A tryptophan is the most distinctive residue of this site on an Actinomycetes flavoprotein, its broad indole ring lying among small nonpolar side chains and a scattering of polar ones. Facing it is a helical minibinder of 90 residues. Every structure here is computed, and every change in binding is a prediction rather than a measurement.

Target sequence: MLTLVVCGAPLAVRAGEVADALRERWSVSIVVTEAASQWYAEPSEHDRPRPDLVVACPLTFNTANKVAAGIMDTSAAGALCDALGAGVPVVAVPMVNNRLWGHPVWASTLRTLAGAGVRFVDPRSGRVGDPAPVQSGTGPEVVAAFDPAWVVAALG

Starting binder: SEKMKALKEYGAIVYFMIAEDLENEVDSMSNEEVMEFMEGEFLEGAKKIIAFGKEKGNTDEEIAAWLERLYQALLNYSNDLIEAKDKRNQ

In silico complex, binder last:
């Protein structure tokens, strides 16, 4: 069973395609942030079984920082915190612009999440490893070029 | 239609860009400033959506309907952010 966490960045418009690709191999439950919920009719389920895998696609600056700090005040942050605490594998597609990338906390957040075993998939290239910022104003191009198969491949 | 799919995708991307800015700035603004910020961002986003839709050949009715949906989504999210901010300050 896989939990797909959808945060409020432009890549969220592809969440249905990502879920469809994942459902070829896993049973998928979806958890959304408040921002993402404006486009989904239903809120995420409140009582879900512990997943075998978690994918965050997209992962925002705000949610990543909460998870790194152990803050669980949203369902999305809670699902990710639970996964890290239980040793459940996590793949994340960070979509964070270049201005936020420069915030003093960000490098520490990335180190904390990577140190906890989070694997990052770059939304621009599909490369697994060191994530890179999305240049401000290029969101539409990044969304258009994204391939949901990159997430599936990152899970092995 | 392909034209409507493209408009919906572009409009949703505009929404998420504004929503992210709102989320990151909400704690530095008064409730009135949040609404003013959202409305300013909506007007700039609306110009982009109108230009995109016209270039793709969407009708005025299709564009207007999407702009109404965008505004309502931003209004709802702004109110959610304000409510959460007010709870943090209790």
């Amino acid at each position: 069973m896989l939990t797909l966490v959808v945060c409020g960045a432009p890549l969220a418009v592809r969440a249905g395609e990502v879920a469809d690709a994942l459902r070829e191999r896993w049973s998928v439950s979806i958890v959304v942030t408040e921002a993402a919920s404006q486009w989904y009719a239903e809120p995420s389920e409140h009582d879900r079984p512990r997943p075998d895998l978690v994918v965050a696609c997209p992962l925002t600056f705000n949610t990543a920082n909460k998870v790194a700090a152990g803050i669980m005040d949203t369902s999305a942050a809670g699902a990710l915190c639970d996964a890290l605490g239980a040793g459940v594998p996590v793949v994340a597609v960070p979509m964070v612009n270049n201005r936020l990338w420069g915030h003093p906390v960000w490098a520490s957040t990335l180190r904390t999440l990577a140190g906890a075993g989070v694997r990052f998939v770059d939304p621009r290239s599909g490369r697994v490893g060191d994530p890179a910022p999305v240049q401000s104003g290029t969101g539409p191009e990044v969304v258009a070029a994204f391939d949901p198969a990159w997430v599936v491949a990152a899970l092995g | 239609s392909e034209k409507m799919k493209a408009l919906k995708e572009y409009g949703a991307i505009v929404y998420f860009m504004i929503a992210e800015d709102l989320e990151n700035e909400v704690d530095s603004m008064s409730n009135e400033e949040v609404m003013e910020f959202m409305e300013g961002e909506f007007l700039e986003g609306a110009k982009k959506i109108i230009a995109f839709g016209k270039e793709k050949g969407n009708t005025d009715e299709e564009i207007a309907a999407w702009l109404e949906r965008l505004y309502q989504a931003l209004l709802n999210y702004s109110n959610d952010l304000i409510e959460a901010k007010d709870k943090r300050n209790q």

Replacements are always in the binder. Each mutant is made from, and compared with, the working design: the best so far, beginning with the starting binder.

What happens with Tyr15Gly in helix 1 and Arg69Glu in helix 3?

Prediction: The pair is expected to hurt badly. Binder Tyr15 lies against target Ala35, Gln38 and Trp39 and hydrogen-bonds to the Ala35 backbone, while binder Arg69 also leans on Trp39. The mutant cannot be placed reliably, perhaps because it loses cover for that tryptophan. The starting binder stays.

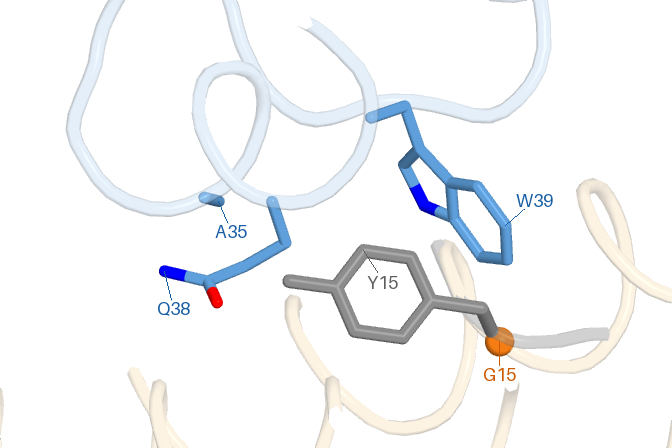
Tyr15Gly, laid onto the earlier pose, with the old side chain gray, the new residue orange, and target Ala35, Gln38 and Trp39 blue. Here and below, any dashes link polar atoms that lie close in one sampled model; the discussion ignores those that don't recur across predictions.

What does reversing a charge in helix 3 with Asp80Lys do?

Prediction: This mutant strongly outperforms the start in silico. Binder Asp80 holds a negative charge near target Glu34, whereas lysine rests against that glutamate. Relief of repulsion is the likely reason for the gain. Lys80 enters the working design.

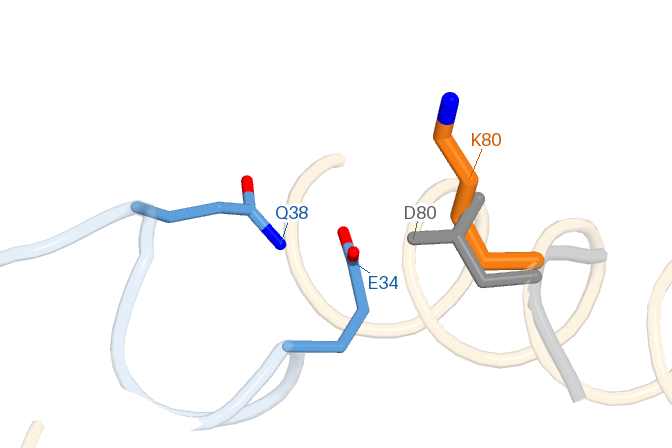
Asp80Lys beside target Glu34 and Gln38.

How does the binder fare with Phe16Met and Tyr77Arg, which trade rings for flexible chains?

Prediction: It underperforms severely in silico and is set aside. Binder Phe16 nestles among target Gly8, Ala9, Pro10, Ala12, Val13, Ala36 and Trp39, and binder Tyr77 covers target Glu34 and Ala35. No dependable binding arrangement emerges without them, though either replacement could be responsible.

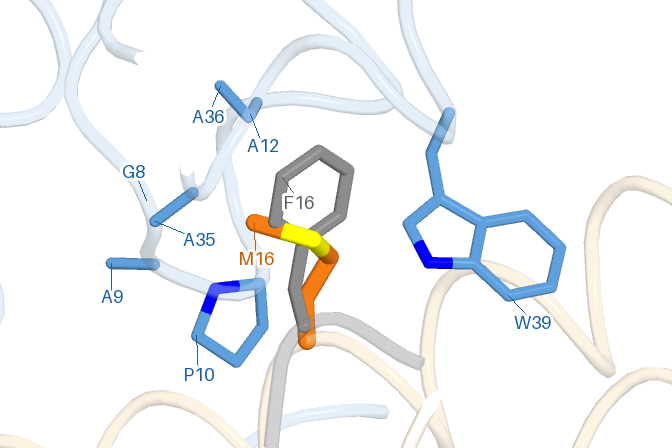
Phe16Met among target Gly8, Ala9, Pro10, Ala12, Ala35, Ala36 and Trp39.

What about Tyr15Met on its own?

Prediction: It is expected to hurt greatly, so tyrosine stays. Methionine is hydrophobic, but offers neither a flat ring for target Trp39 nor a hydroxyl for the target Ala35 backbone. The mutant's placement is uncertain, suggesting that greasiness alone is insufficient here.

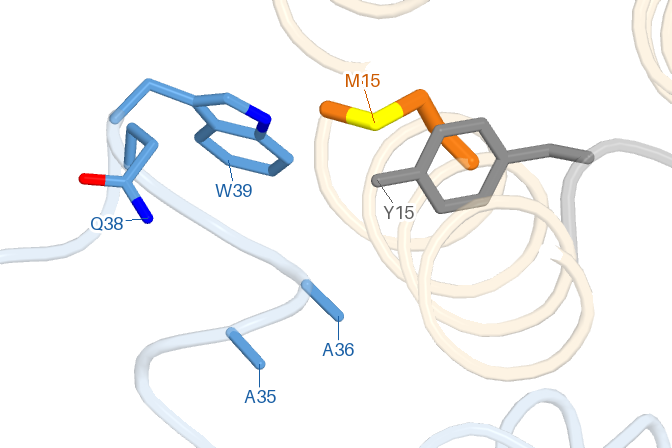
Tyr15Met beside target Ala35, Ala36, Gln38 and Trp39.

Where do Ile13Val in helix 1 and Asn76His in helix 3 lead?

Prediction: The mutant underperforms by a wide margin in silico and is dropped. Binder Ile13 reaches a nonpolar patch of target Val13, Pro140 and Val143, while binder Asn76 only grazes target Gln38. No convincing complex is modelled afterwards. Valine may fall short of the patch, or histidine may fit poorly.

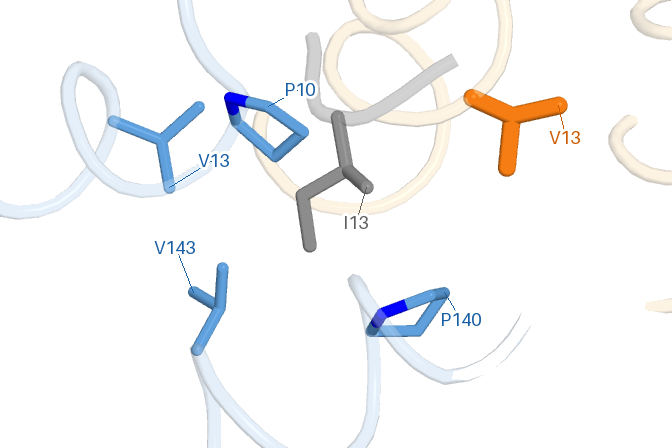
Ile13Val, laid onto the earlier pose, near target Pro10, Val13, Pro140 and Val143.

What follows when helix 1 gives up two acids through Glu20Tyr and Glu23Gly?

Prediction: This is expected to hurt severely, and both glutamates remain. Binder Glu20 skims target Gly8, Ala9, Pro10, Thr60 and Met95, and binder Glu23 hydrogen-bonds to target Asn62. The mutant has no trustworthy pose. Tyrosine might crowd the surface, while glycine forfeits the hydrogen-bonding side chain and may loosen the helix.

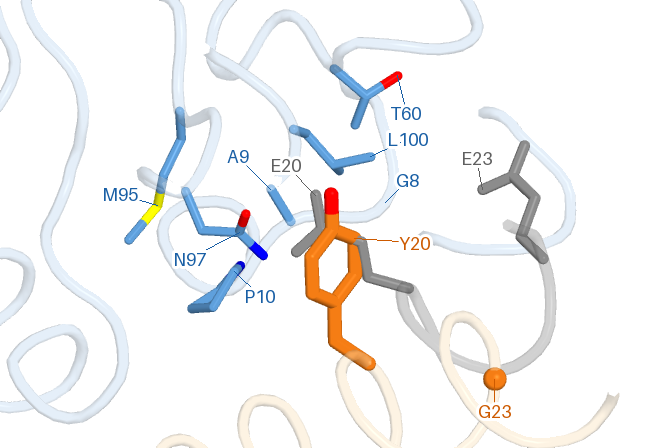
Glu20Tyr and Glu23Gly with target Gly8, Ala9, Pro10, Thr60, Met95, Asn97 and Leu100.

How does Asn24Val, a polar-to-nonpolar replacement in helix 1, turn out?

Prediction: It underperforms in silico and is not kept. Binder Asn24 only brushes target Asn62 and Leu100. Valine settles against Leu100, while binder Met17 loses its packing on target Pro10. These contacts do not clearly explain the result, though valine's modest taste for helices may contribute.

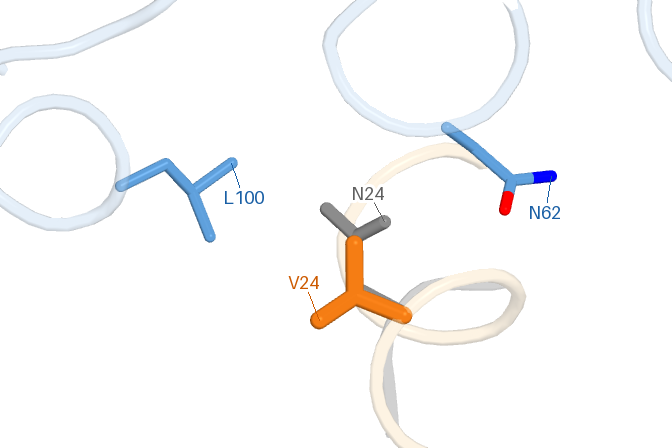
Asn24Val near target Asn62 and Leu100.

And if Tyr15Ile accompanies Asn24Val?

Prediction: Together they are expected to hurt badly, and neither is adopted. The ring against target Trp39 and the hydrogen bond to target Ala35 are gone, and the binder finds no reliable position. Since Asn24Val alone costs less, branched isoleucine appears to be a poor substitute for tyrosine.

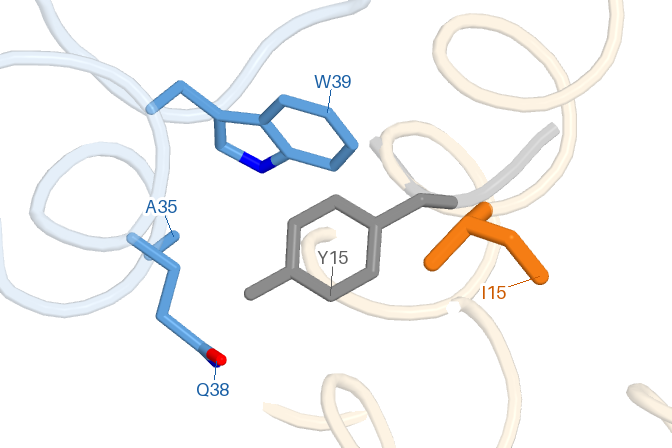
Tyr15Ile, laid onto the earlier pose, beside target Ala35, Gln38 and Trp39.

What comes of enlarging a helix 1 side chain with Ile13Phe?

Prediction: The replacement is expected to hurt, so isoleucine stays. Phenylalanine keeps target Pro140 but exchanges target Val13 and Val143 for Pro10 and Gly139. The ring seems to shift across the patch, away from the valines that isoleucine fits against.

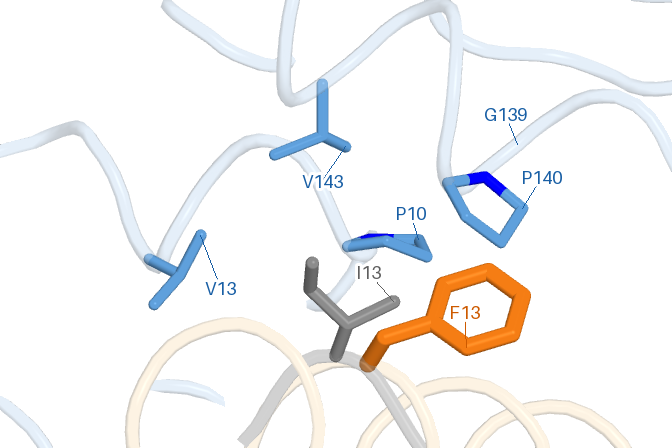
Ile13Phe among target Pro10, Val13, Gly139, Pro140 and Val143.

What should we expect from Tyr15Phe with Leu70Val in helix 3?

Prediction: This mutant outperforms the working design in silico and takes its place. Phe15 lies against target Ala35, Gln38 and Trp39 without the old hydrogen bond, so the hydroxyl looks dispensable. Binder Val70 grazes Trp39, where leucine has no steady contact. Binder Glu9, Ala73 and Asn76 gain contacts with target Val13, Trp39 and Gln38, respectively. The helices may sit more snugly, but neither replacement can claim the credit alone.

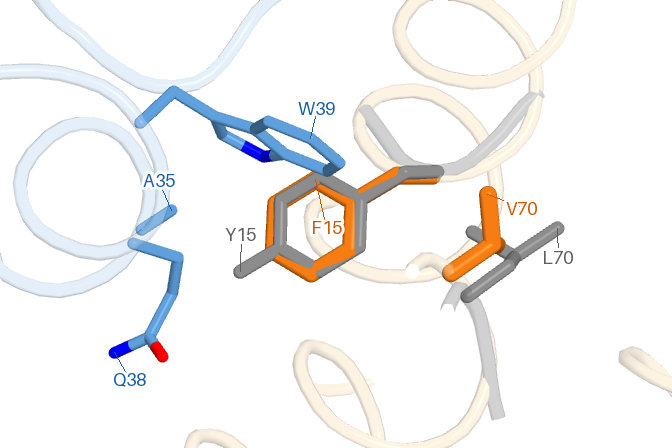
Tyr15Phe and Leu70Val beside target Ala35, Gln38 and Trp39.

What if bulk is redistributed along helix 1 by Ala12Ile and Phe15Val?

Prediction: The mutant underperforms heavily in silico and is discarded. Binder Ile12 meets target Val13 and Trp39, just as alanine does, but Val15 retains only Trp39, losing target Ala35 and Gln38. Binder Asn76 also lets go of Gln38. New contacts, including a salt bridge from binder Lys80 to target Glu34, apparently cannot compensate.

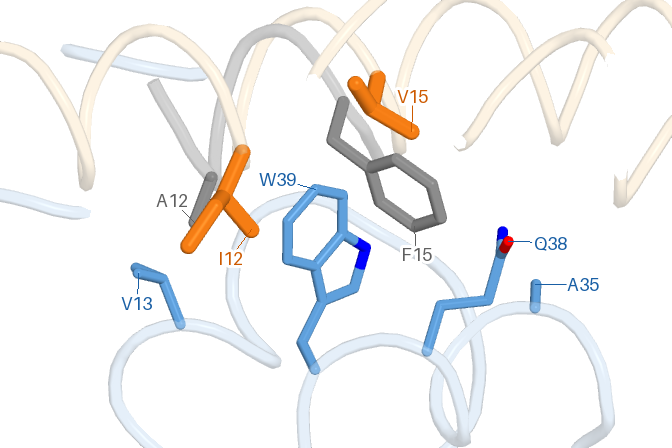
Ala12Ile and Phe15Val with target Val13, Ala35, Gln38 and Trp39.

How do the neighboring replacements Phe15Glu and Phe16Leu fare?

Prediction: They are expected to hurt greatly, and both rings stay. Each phenylalanine touches target Ala35 and Trp39, and without them no credible complex is modelled. Putting a charge against nonpolar surface while shrinking its neighbor plausibly disrupts the center of the interface.

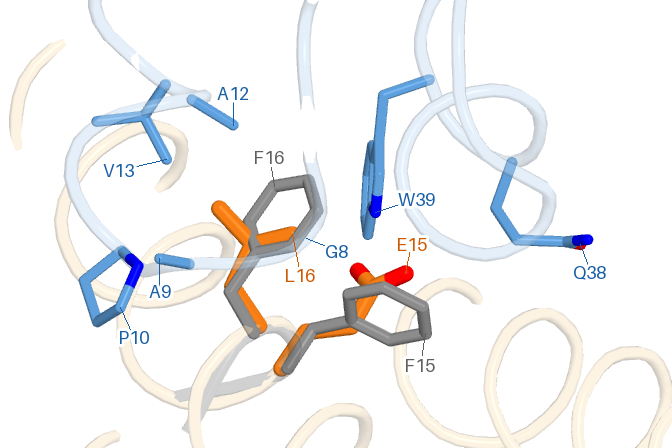
Phe15Glu and Phe16Leu, laid onto the earlier pose, with target Gly8, Ala9, Pro10, Ala12, Val13, Gln38 and Trp39.

What does removing a hydroxyl from helix 1 with Tyr10Phe do?

Prediction: It performs about the same in silico, and the working design keeps tyrosine. Contact with target Pro140 becomes glancing, binder Glu9 leaves target Val13, and binder Asn76 leaves target Gln38. Not every modelled contact, it seems, carries much weight.

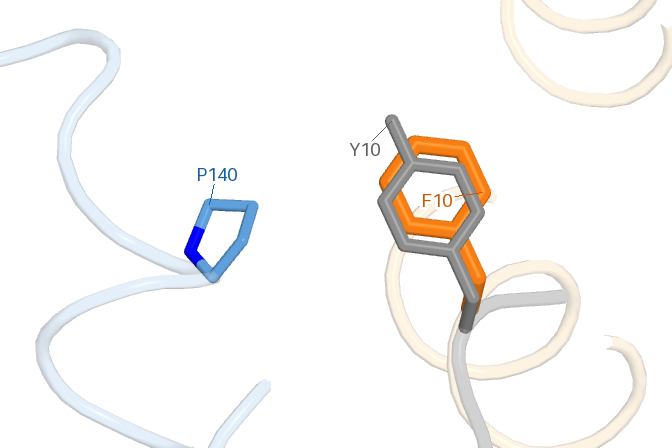
Tyr10Phe next to target Pro140.

And a larger ring, through Phe15Trp?

Prediction: It underperforms sharply in silico, so phenylalanine remains. Tryptophan touches the same target residues, Ala35, Gln38 and Trp39, but binder Ala12 loses target Val13 and binder Asn76 no longer packs against Gln38. The extra bulk may nudge the binder outward, although these small shifts hardly explain so large a drop.

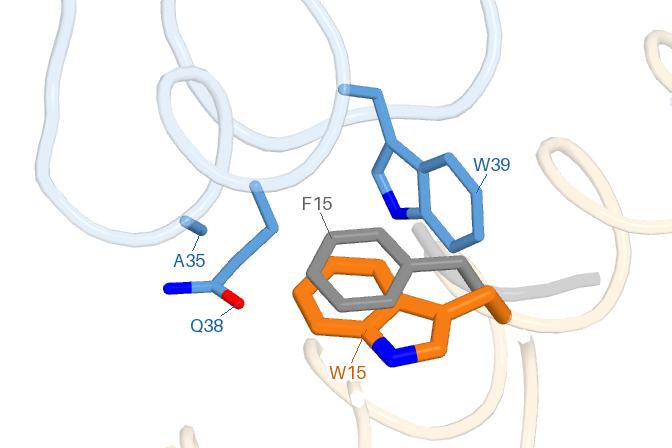
Phe15Trp beside target Ala35, Gln38 and Trp39.

What happens when Arg69Met and Lys80Leu remove two positive charges from helix 3?

Prediction: The pair is expected to hurt badly and is left behind. Binder Arg69 hydrogen-bonds to the backbone of target Gln38 and lies along Trp39, whereas methionine makes no lasting contact. Leu80 still touches target Glu34 but offers no complementary charge. Both losses may matter.

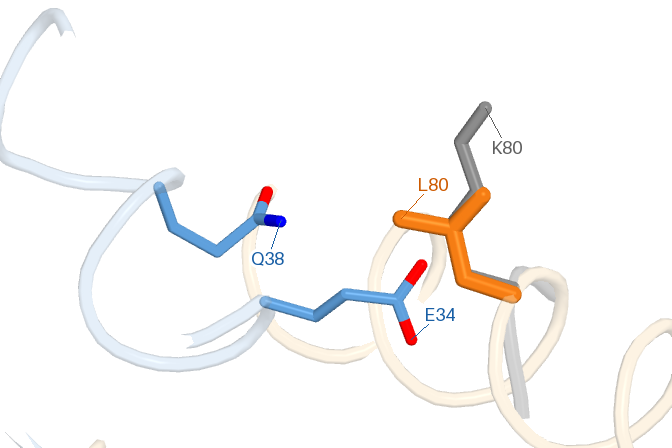
Lys80Leu beside target Glu34 and Gln38.

How does Phe16Leu do when paired with Lys80Arg?

Prediction: It underperforms greatly in silico, and neither replacement is retained. Leu16 keeps target Gly8, Ala9, Pro10 and Trp39 but loses target Ala12, Val13, Ala35 and Ala36. Binder Arg80 adds a salt bridge with target Glu34. An underfilled pocket is the likelier cause, though the two effects are not separated.

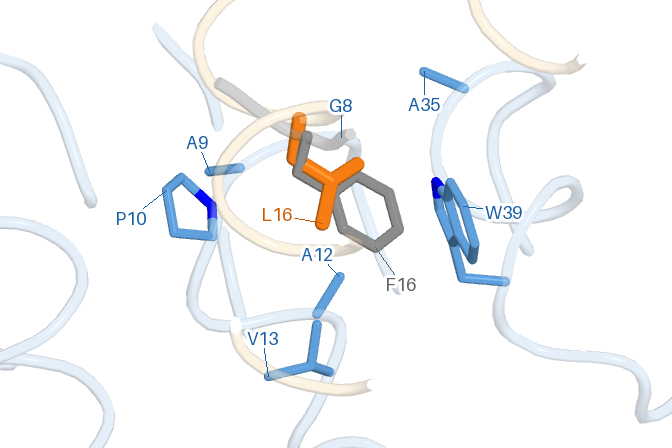
Phe16Leu among target Gly8, Ala9, Pro10, Ala12, Val13, Ala35 and Trp39.

What results from Met17Glu in helix 1 and Trp66Met in helix 3?

Prediction: They are expected to hurt, leaving the working design unchanged. Binder Met17 brushes target Pro10 and Pro140, and glutamate brushes only Pro10. Binder Met66 still meets target Trp39. A charge near the prolines or a smaller surface against the indole could account for the decline.

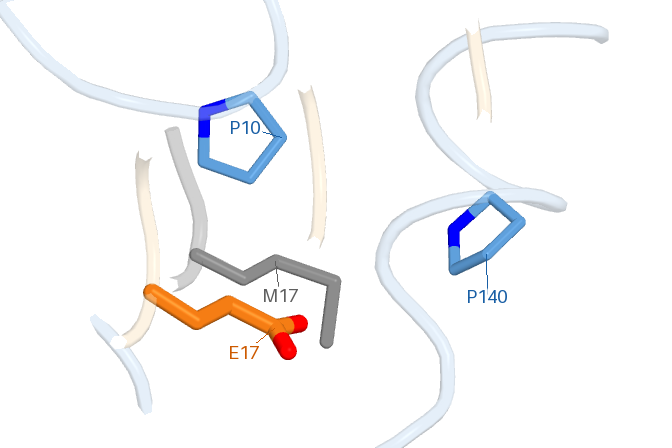
Met17Glu near target Pro10 and Pro140.

What about larger side chains in helix 1, with Ala12Met and Asn24Tyr?

Prediction: The pair is expected to help, and the mutant becomes the working design. Met12 keeps target Val13 and Trp39 and extends to Tyr40. Binder Tyr24 rests against target Leu100, which asparagine scarcely reaches. Added nonpolar contact is a reasonable explanation, though each replacement's share is unknown.

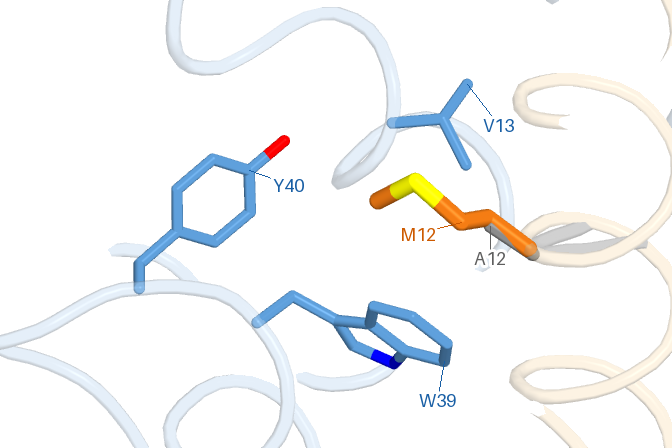
Ala12Met with target Val13, Trp39 and Tyr40.

This last mutant is the best overall and far outperforms the start in silico, with a confidently modelled interface. It carries Ala12Met, Tyr15Phe, Asn24Tyr, Leu70Val and Asp80Lys.

Final binder: SEKMKALKEYGMIVFFMIAEDLEYEVDSMSNEEVMEFMEGEFLEGAKKIIAFGKEKGNTDEEIAAWLERVYQALLNYSNKLIEAKDKRNQ

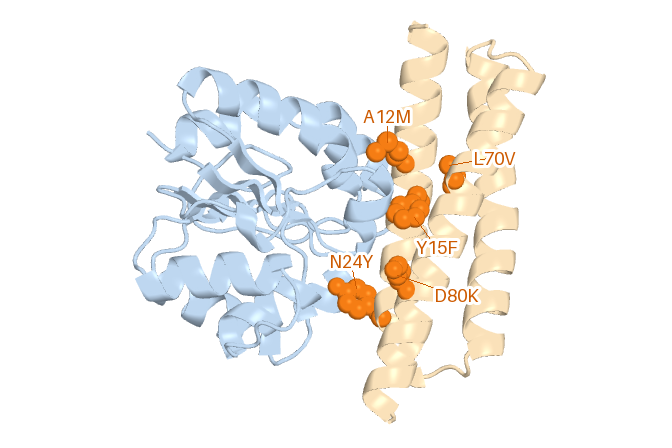
The final complex, with the target pale blue, the binder pale orange, and side chains that differ from the start as orange spheres.

What, then, does this target want? The predictions favor a nonpolar core around its Trp39, with binder Phe15 spanning target Ala35, Gln38 and Trp39, and binder Phe16 filling the adjacent pocket. They favor isoleucine at binder position 13 for target Val13, Pro140 and Val143, and, as a pair, binder Met12 and Tyr24 reaching target Tyr40 and Leu100. Opposite target Glu34, they strongly prefer lysine to aspartate at binder position 80. Binder Glu23, Trp66, Arg69 and Tyr77 look worth keeping, although each is replaced only alongside another change.

The predictions disfavor an acid facing target Glu34, a phenylalanine at binder position 13, and designs that lose the ring at 15 or 16. At position 15 even tryptophan fares poorly, so what they favor there is a single flat ring of phenylalanine's size.